Target, a helix-turn-helix protein from Pseudomonadota: MPLLDNLKTAEDLRQQIAAAARDRRLALNLTQKALSDRSGVSIATLRRFEGGGPASLETVLALAEALGALDGFGALFPLPEAQTLDDLDAPAPRRRASGRRAQ

Starting design, a 91-residue minibinder: PERIRRLLADADPDLARAFDYYMNDDDDDDDDAAAAADRIARGLRGNPDLIRRLAALAADDGDDDDNRMFIEFLLSRALGDEYYYYLRRRQ

The site is rich in positive charge and centres on a helical stretch of the target that carries A44, R47 and R48, followed by G51 and a loop containing G53 and P54. The binder's helix 2 lays Y22 against target R47 and M23 against A44, while its helix 5 gathers D66, M69, F70 and F73 around R48. Aspartates in the binder's loop after helix 2 and in helix 3 reach target R47, R22, R25 and T31 to K33.

All structures and binding effects described here come from computation, and none has been measured. Swaps are always in the binder, and each round is compared with the reference, the best design up to that point.

Y22R + F70L underperforms the starting design in silico. No reliable binding pose emerges. The binder's tyrosine lay against target R47 and hydrogen-bonded to the backbone of R47 and R48, so an arginine there plausibly meets repulsion. Leucine also removes a ring from beside target R48, and either swap could be responsible.

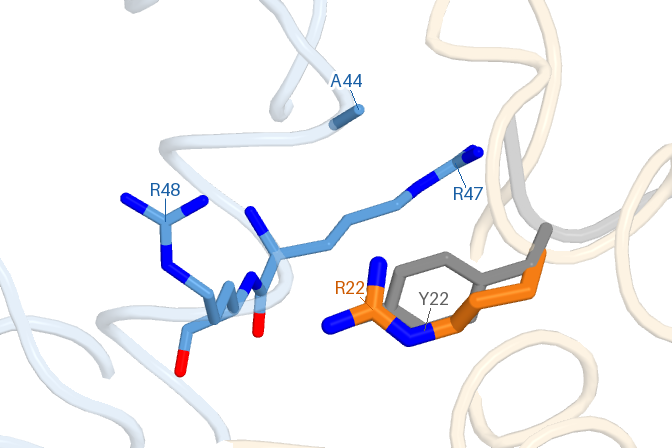
Y22R overlaid on the earlier pose near target A44, R47 and R48, with the old side chain gray, the new one orange and target residues blue. The close-ups each come from a single predicted structure, whose polar contacts are dashed; the text counts only contacts that most of the models share.

With Y22F + D32A, the modelled interface improves greatly, and this becomes the reference. Binder F22 gives up the tyrosine's hydrogen bonds to the target backbone but keeps its packing and its own backbone hydrogen bond with R47, so the hydroxyl appears dispensable. Binder F70 now also reaches target A44, while M69 leaves target S56. Binder position 32 has no lasting contact in either form, though its share of the gain is unknown.

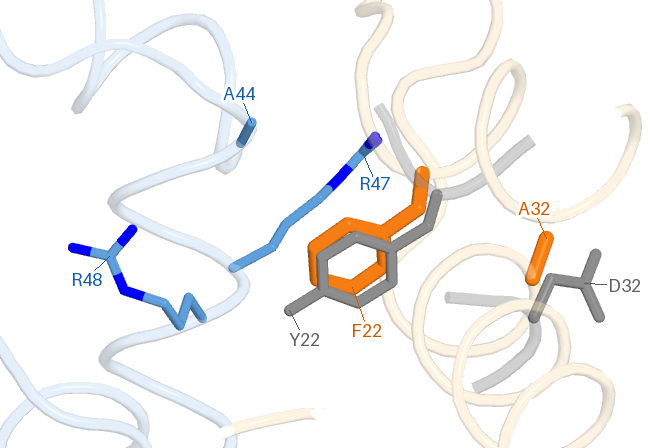
Y22F + D32A, shown with target A44, R47 and R48.

M23V + F73Q is predicted to impair binding severely, leaving no trustworthy pose. Binder M23 rested on target A44, and F73 covered target R48, G51 and G53. Glycines leave a flat patch of exposed backbone that probably suits a ring better than a polar glutamine, although the shorter valine may cost something too.

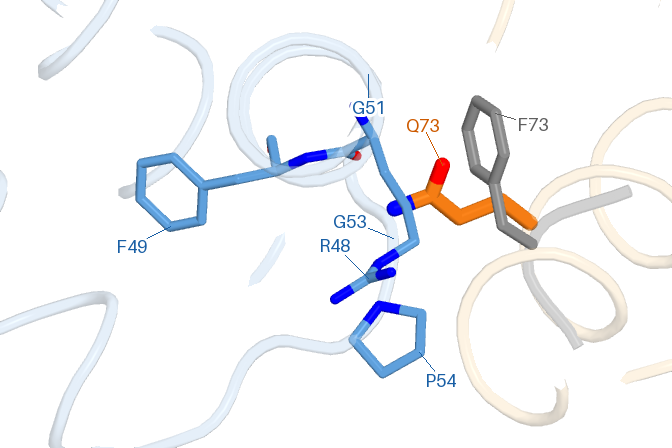
F73Q overlaid on the earlier pose beside target R48, F49, G51, G53 and P54.

D27G + D66E is predicted to stabilize the complex, and both swaps are carried forward. In helix 5, the longer glutamate keeps the salt bridge to target R48 and adds a hydrogen bond to target T45. In the binder's loop, G27 loses a backbone hydrogen bond to target R47, and N24, D25 and D28 shed contacts as well. Extra reach at 66 is a possible explanation, but the hydrogen bond to T45 does not persist in later models.

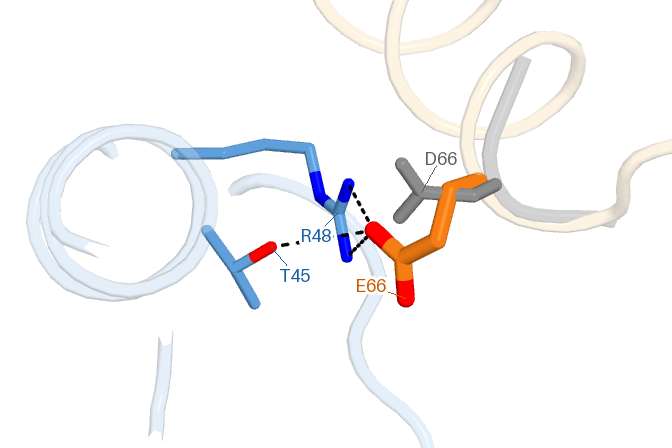
D66E beside target T45 and R48.

M23F + L74F makes essentially no difference in silico, so the reference stays. Phenylalanine at binder position 23 sits on target A44 as methionine did, suggesting that either large hydrophobic side chain will do. Binder position 74 stays out of steady contact.

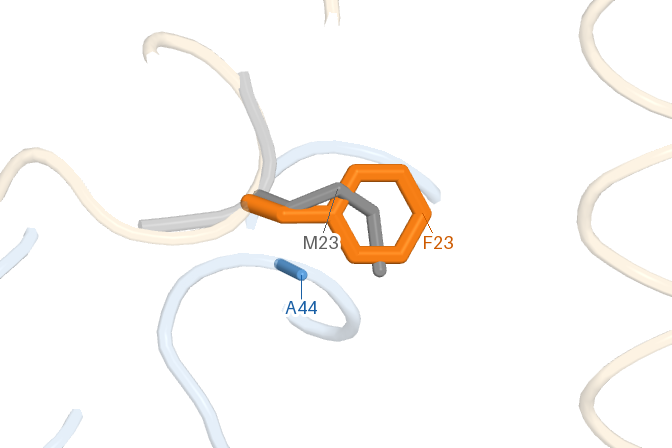
M23F beside target A44.

N67D + L74F + D81P outperforms the reference in silico and replaces it. None of these positions, in binder helices 5 and 6, holds a contact before or after, and binder M69 even loses its touch on target A55, so contacts do not explain the gain. L74F brought no benefit alongside M23F, which tentatively points to the other swaps, perhaps acting through the binder's fold or charge.

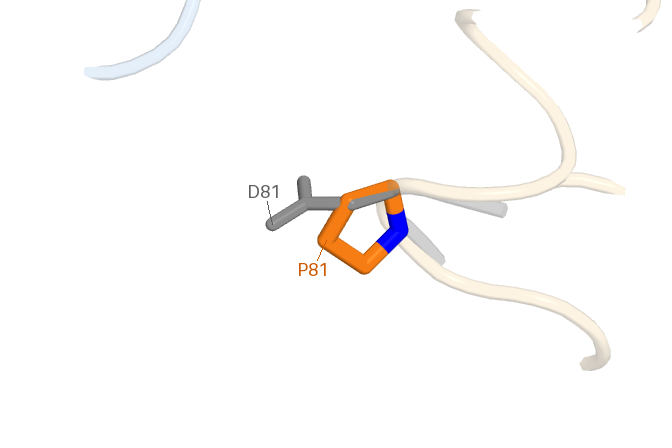
D81P, with no target residue near enough to draw.

The modelled interface deteriorates sharply with E66D + F70I. The binder's aspartate still pairs with target R48, but isoleucine at 70 touches only R48, where phenylalanine also reached A44. Binder M69 slips off R48 too, and new contacts from binder F22 and M69 do not compensate. A short, branched side chain may be unable to span this part of the site.

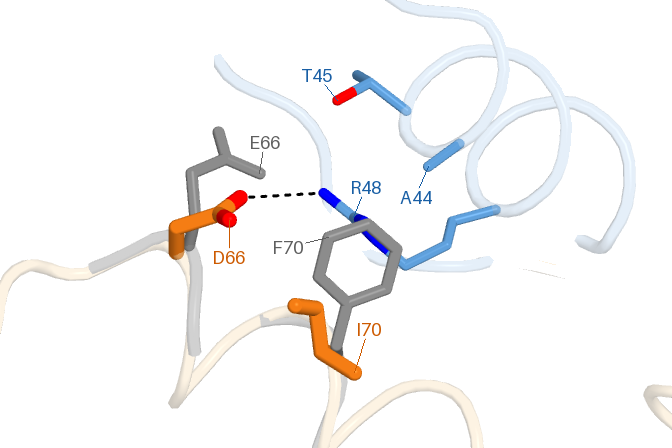
F70I + E66D beside target A44, T45 and R48.

F70V + R77Y is predicted to destabilize the complex strongly. As with isoleucine, binder position 70 loses target A44 and M69 loses target R48. Binder R77 only grazed target G51, and the tyrosine finds no steady partner. The repeated pattern makes the branched residue at 70 the likelier cause.

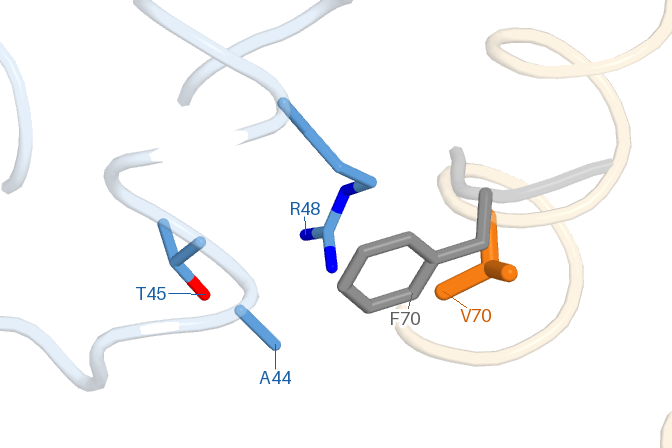
F70V beside target A44, T45 and R48.

A33F + E72N underperforms in silico. The new ring in binder helix 3 adds target Q32 to the alanine's contact with R47, while binder position 72 only brushes target P54 in either form. Binder Y21 loses a backbone hydrogen bond to R47 and G27 gains one. Bulk at 33 may disturb the arrangement around that arginine, and the lost negative charge at 72 could also matter.

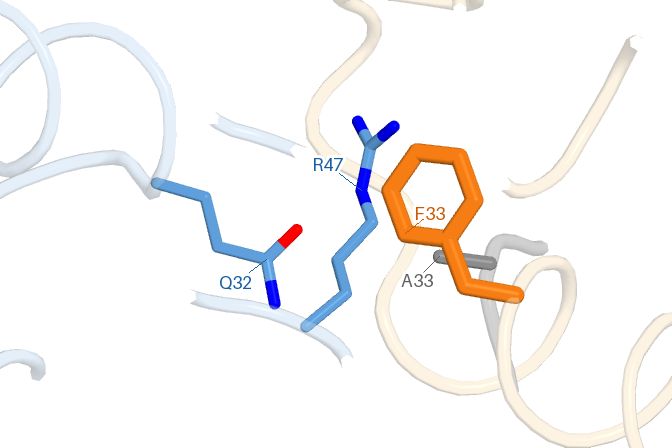
A33F beside target Q32 and R47.

D25F + G27Q + F73S is predicted to impair binding greatly. The model finds no dependable pose. Binder D25 supplied a salt bridge to target R47, G27 hardly met the target, and F73 covered the glycine patch. Losing a charge pair and a ring together leaves the blame unresolved.

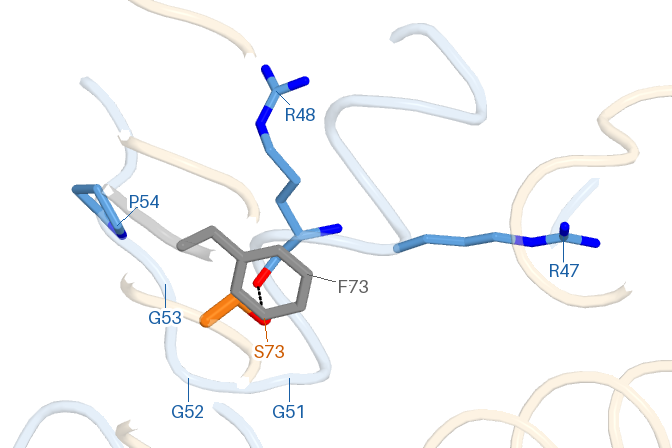
F73S with target R47, R48, G51, G52, G53 and P54.

D26E + D31T + E66M leaves the modelled interface about as good as before and is not kept. Binder E26 adds a salt bridge to target K33, where the aspartate only made contact. M66 gives up the salt bridge to target R48, and T31 loses a faint touch on target R22. The gain and losses may cancel, or these charges may each matter little.

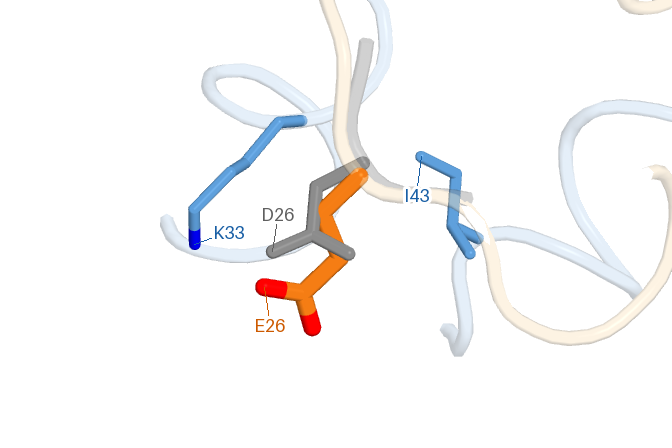
D26E beside target K33 and I43.

M69Y + F70Y is predicted to destabilize the complex severely, and no convincing pose remains. Binder M69 lay across target R48 and P54, with F70 on A44 and R48. A rigid ring at 69 could crowd the site, and a hydroxyl at 70 could be buried without a partner.

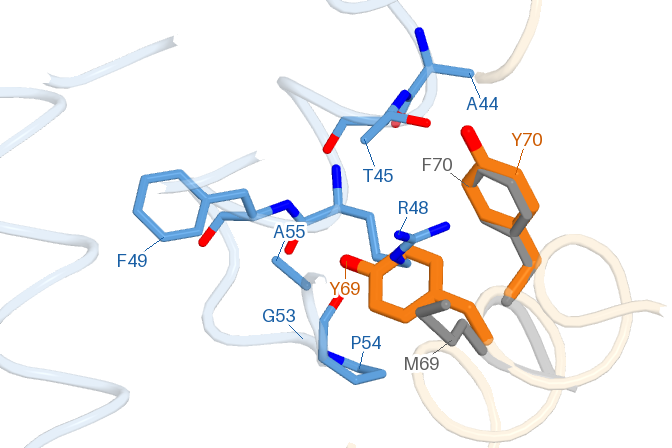
M69Y + F70Y overlaid on the earlier pose, with target A44, T45, R48, P54 and A55 among the residues drawn.

With F22V + D25E + D31E, the modelled interface deteriorates. Binder V22 keeps the backbone hydrogen bond to target R47 but loses the ring's packing. E25 loses both the salt bridge and the backbone hydrogen bond to R47, and E31 has no steady contact. Keeping the charge at 25 does not preserve the pairing here, which suggests that length matters.

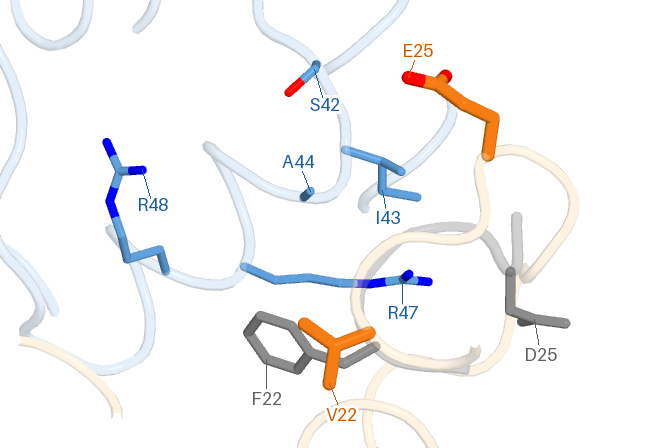
F22V + D25E near target I43, A44, R47 and R48.

D25A + A33Q also underperforms in silico. Binder A25 retains the backbone hydrogen bond to target R47 but cannot form the salt bridge. Binder Q33 stays against R47 and adds a hydrogen bond to target Q32. Nearby contacts reshuffle, with binder D28 replacing D30 as the partner of target R25. The new hydrogen bond apparently does not make up for what is lost.

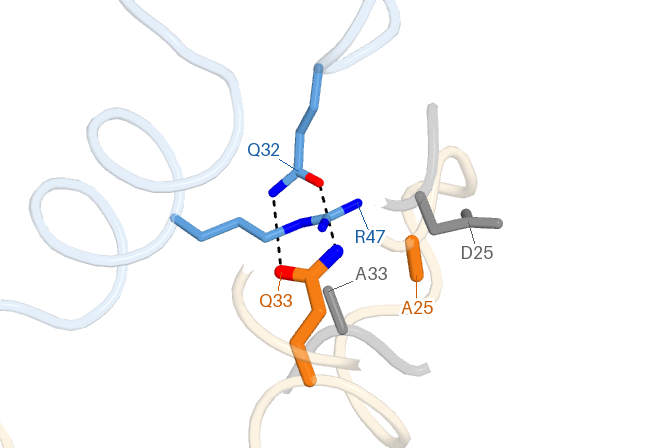
A33Q + D25A beside target Q32 and R47.

F22I + E66D + M69Q is predicted to impair binding substantially. Binder I22, like valine, no longer lies against target R47. D66 keeps its salt bridge to target R48, and Q69 keeps the methionine's contacts while adding a hydrogen bond to R48. The missing ring is the clearest loss, though the other swaps may contribute.

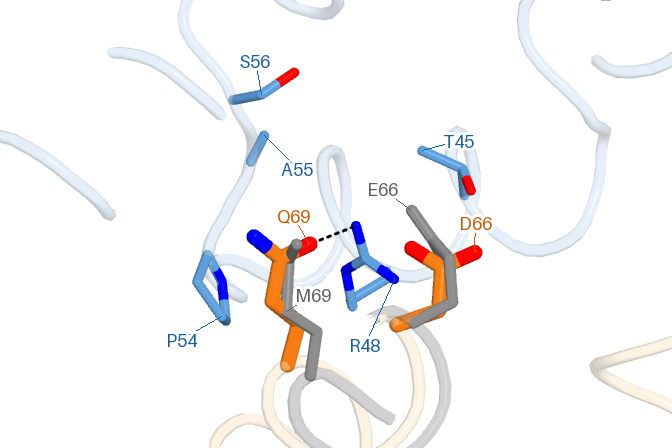
M69Q + E66D beside target T45, R48, P54, A55 and S56.

F22L + E66L + F70E underperforms by a wide margin in silico, with no reliable pose. It removes the binder's ring on target R47 and its salt bridge to R48, and puts a carboxylate where F70 met target A44. Even next to an arginine, position 70 seems to need a nonpolar side chain.

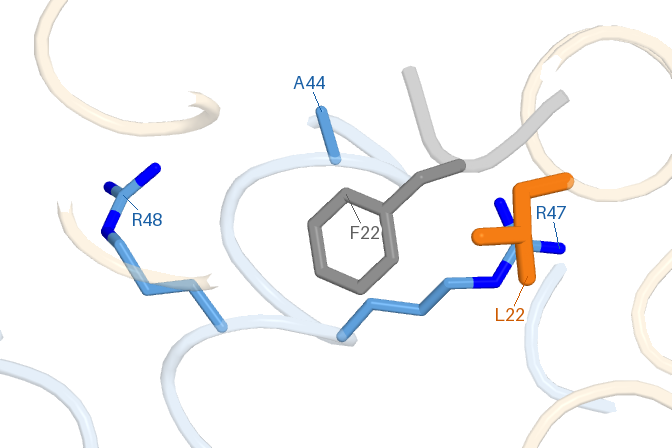
F22L with target A44, R47 and R48.

M69V + F70W is predicted to destabilize the complex. The binder's tryptophan still touches target A44 and R48, but V69 reaches only P54, and binder E66 loses its salt bridge to R48. Either the short valine or the bulky tryptophan could be loosening the hold on that arginine.

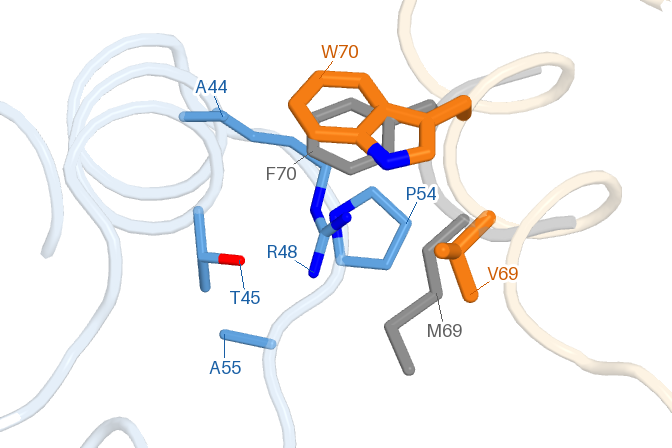
F70W + M69V beside target A44, T45, R48, P54 and A55.

The modelled interface deteriorates greatly with F73N + R77T. Binder N73 keeps target R48 and G53 but loses G51, and T77 loses the arginine's slight touch on G51. Farther off, binder D25 and D28 each drop a contact. As with glutamine and serine, a polar residue at 73 seems a poor substitute for the ring.

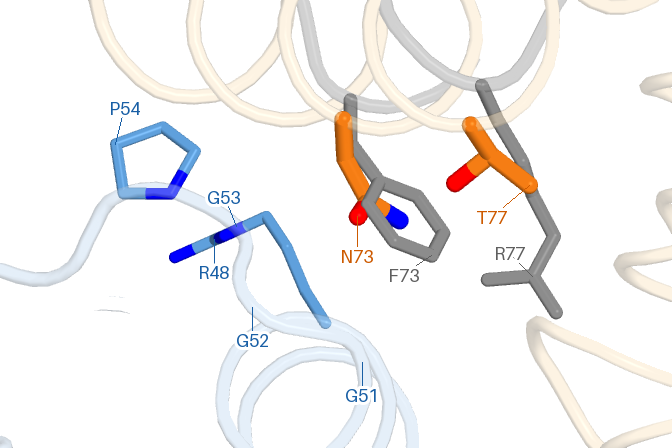
F73N + R77T beside target R48, G51, G52, G53 and P54.

G27Q + F70M performs on a par with the reference in silico and is not adopted. Binder M70 touches both target A44 and R48, suggesting that a long, flexible, nonpolar side chain can stand in for phenylalanine. Binder Q27 makes no steady contact, and its neighbours D25 and D26 each lose one without an evident net cost.

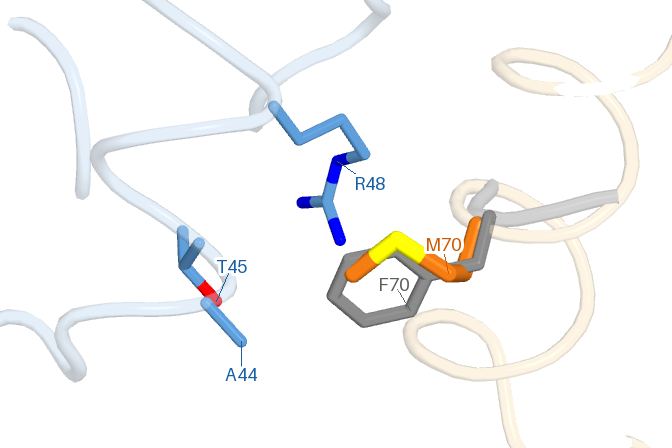
F70M beside target A44, T45 and R48.

The best design overall carries Y22F + D27G + D32A + D66E + N67D + L74F + D81P. It far outperforms the start in silico, and its interface is predicted with confidence.

Final design: PERIRRLLADADPDLARAFDYFMNDDGDDDDAAAAAADRIARGLRGNPDLIRRLAALAADDGDDDEDRMFIEFFLSRALGPEYYYYLRRRQ

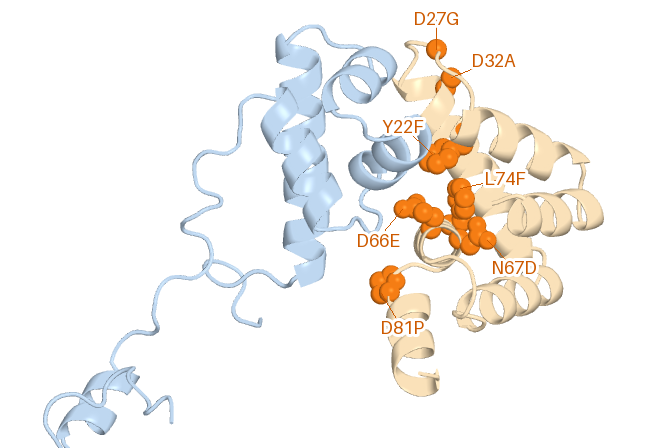
The final complex, with the target pale blue, the binder pale orange and the side chains that differ from the start as orange spheres.

The predictions favor a binder that surrounds target R47 and R48 with nonpolar side chains and nearby acids, though swaps came in groups and single-position preferences are inferred. For target R47, that means a phenylalanine at binder position 22, an aspartate at 25 and a small residue at 33. For target R48, it means methionine at 69, phenylalanine or methionine at 70 to reach A44 as well, and phenylalanine at 73 over the glycine patch. Glutamate is the choice at 66, although methionine is tolerated alongside D26E and D31T. Position 23 accepts methionine or phenylalanine, and binder D30, never varied, pairs with target R22 and R25.

The predictions disfavor aliphatic or positive residues at 22, polar ones at 73, branched, polar or oversized ones at 70, and replacement of D25 or M69. An added hydrogen bond or contact is not enough by itself to improve predicted binding when these features are lost.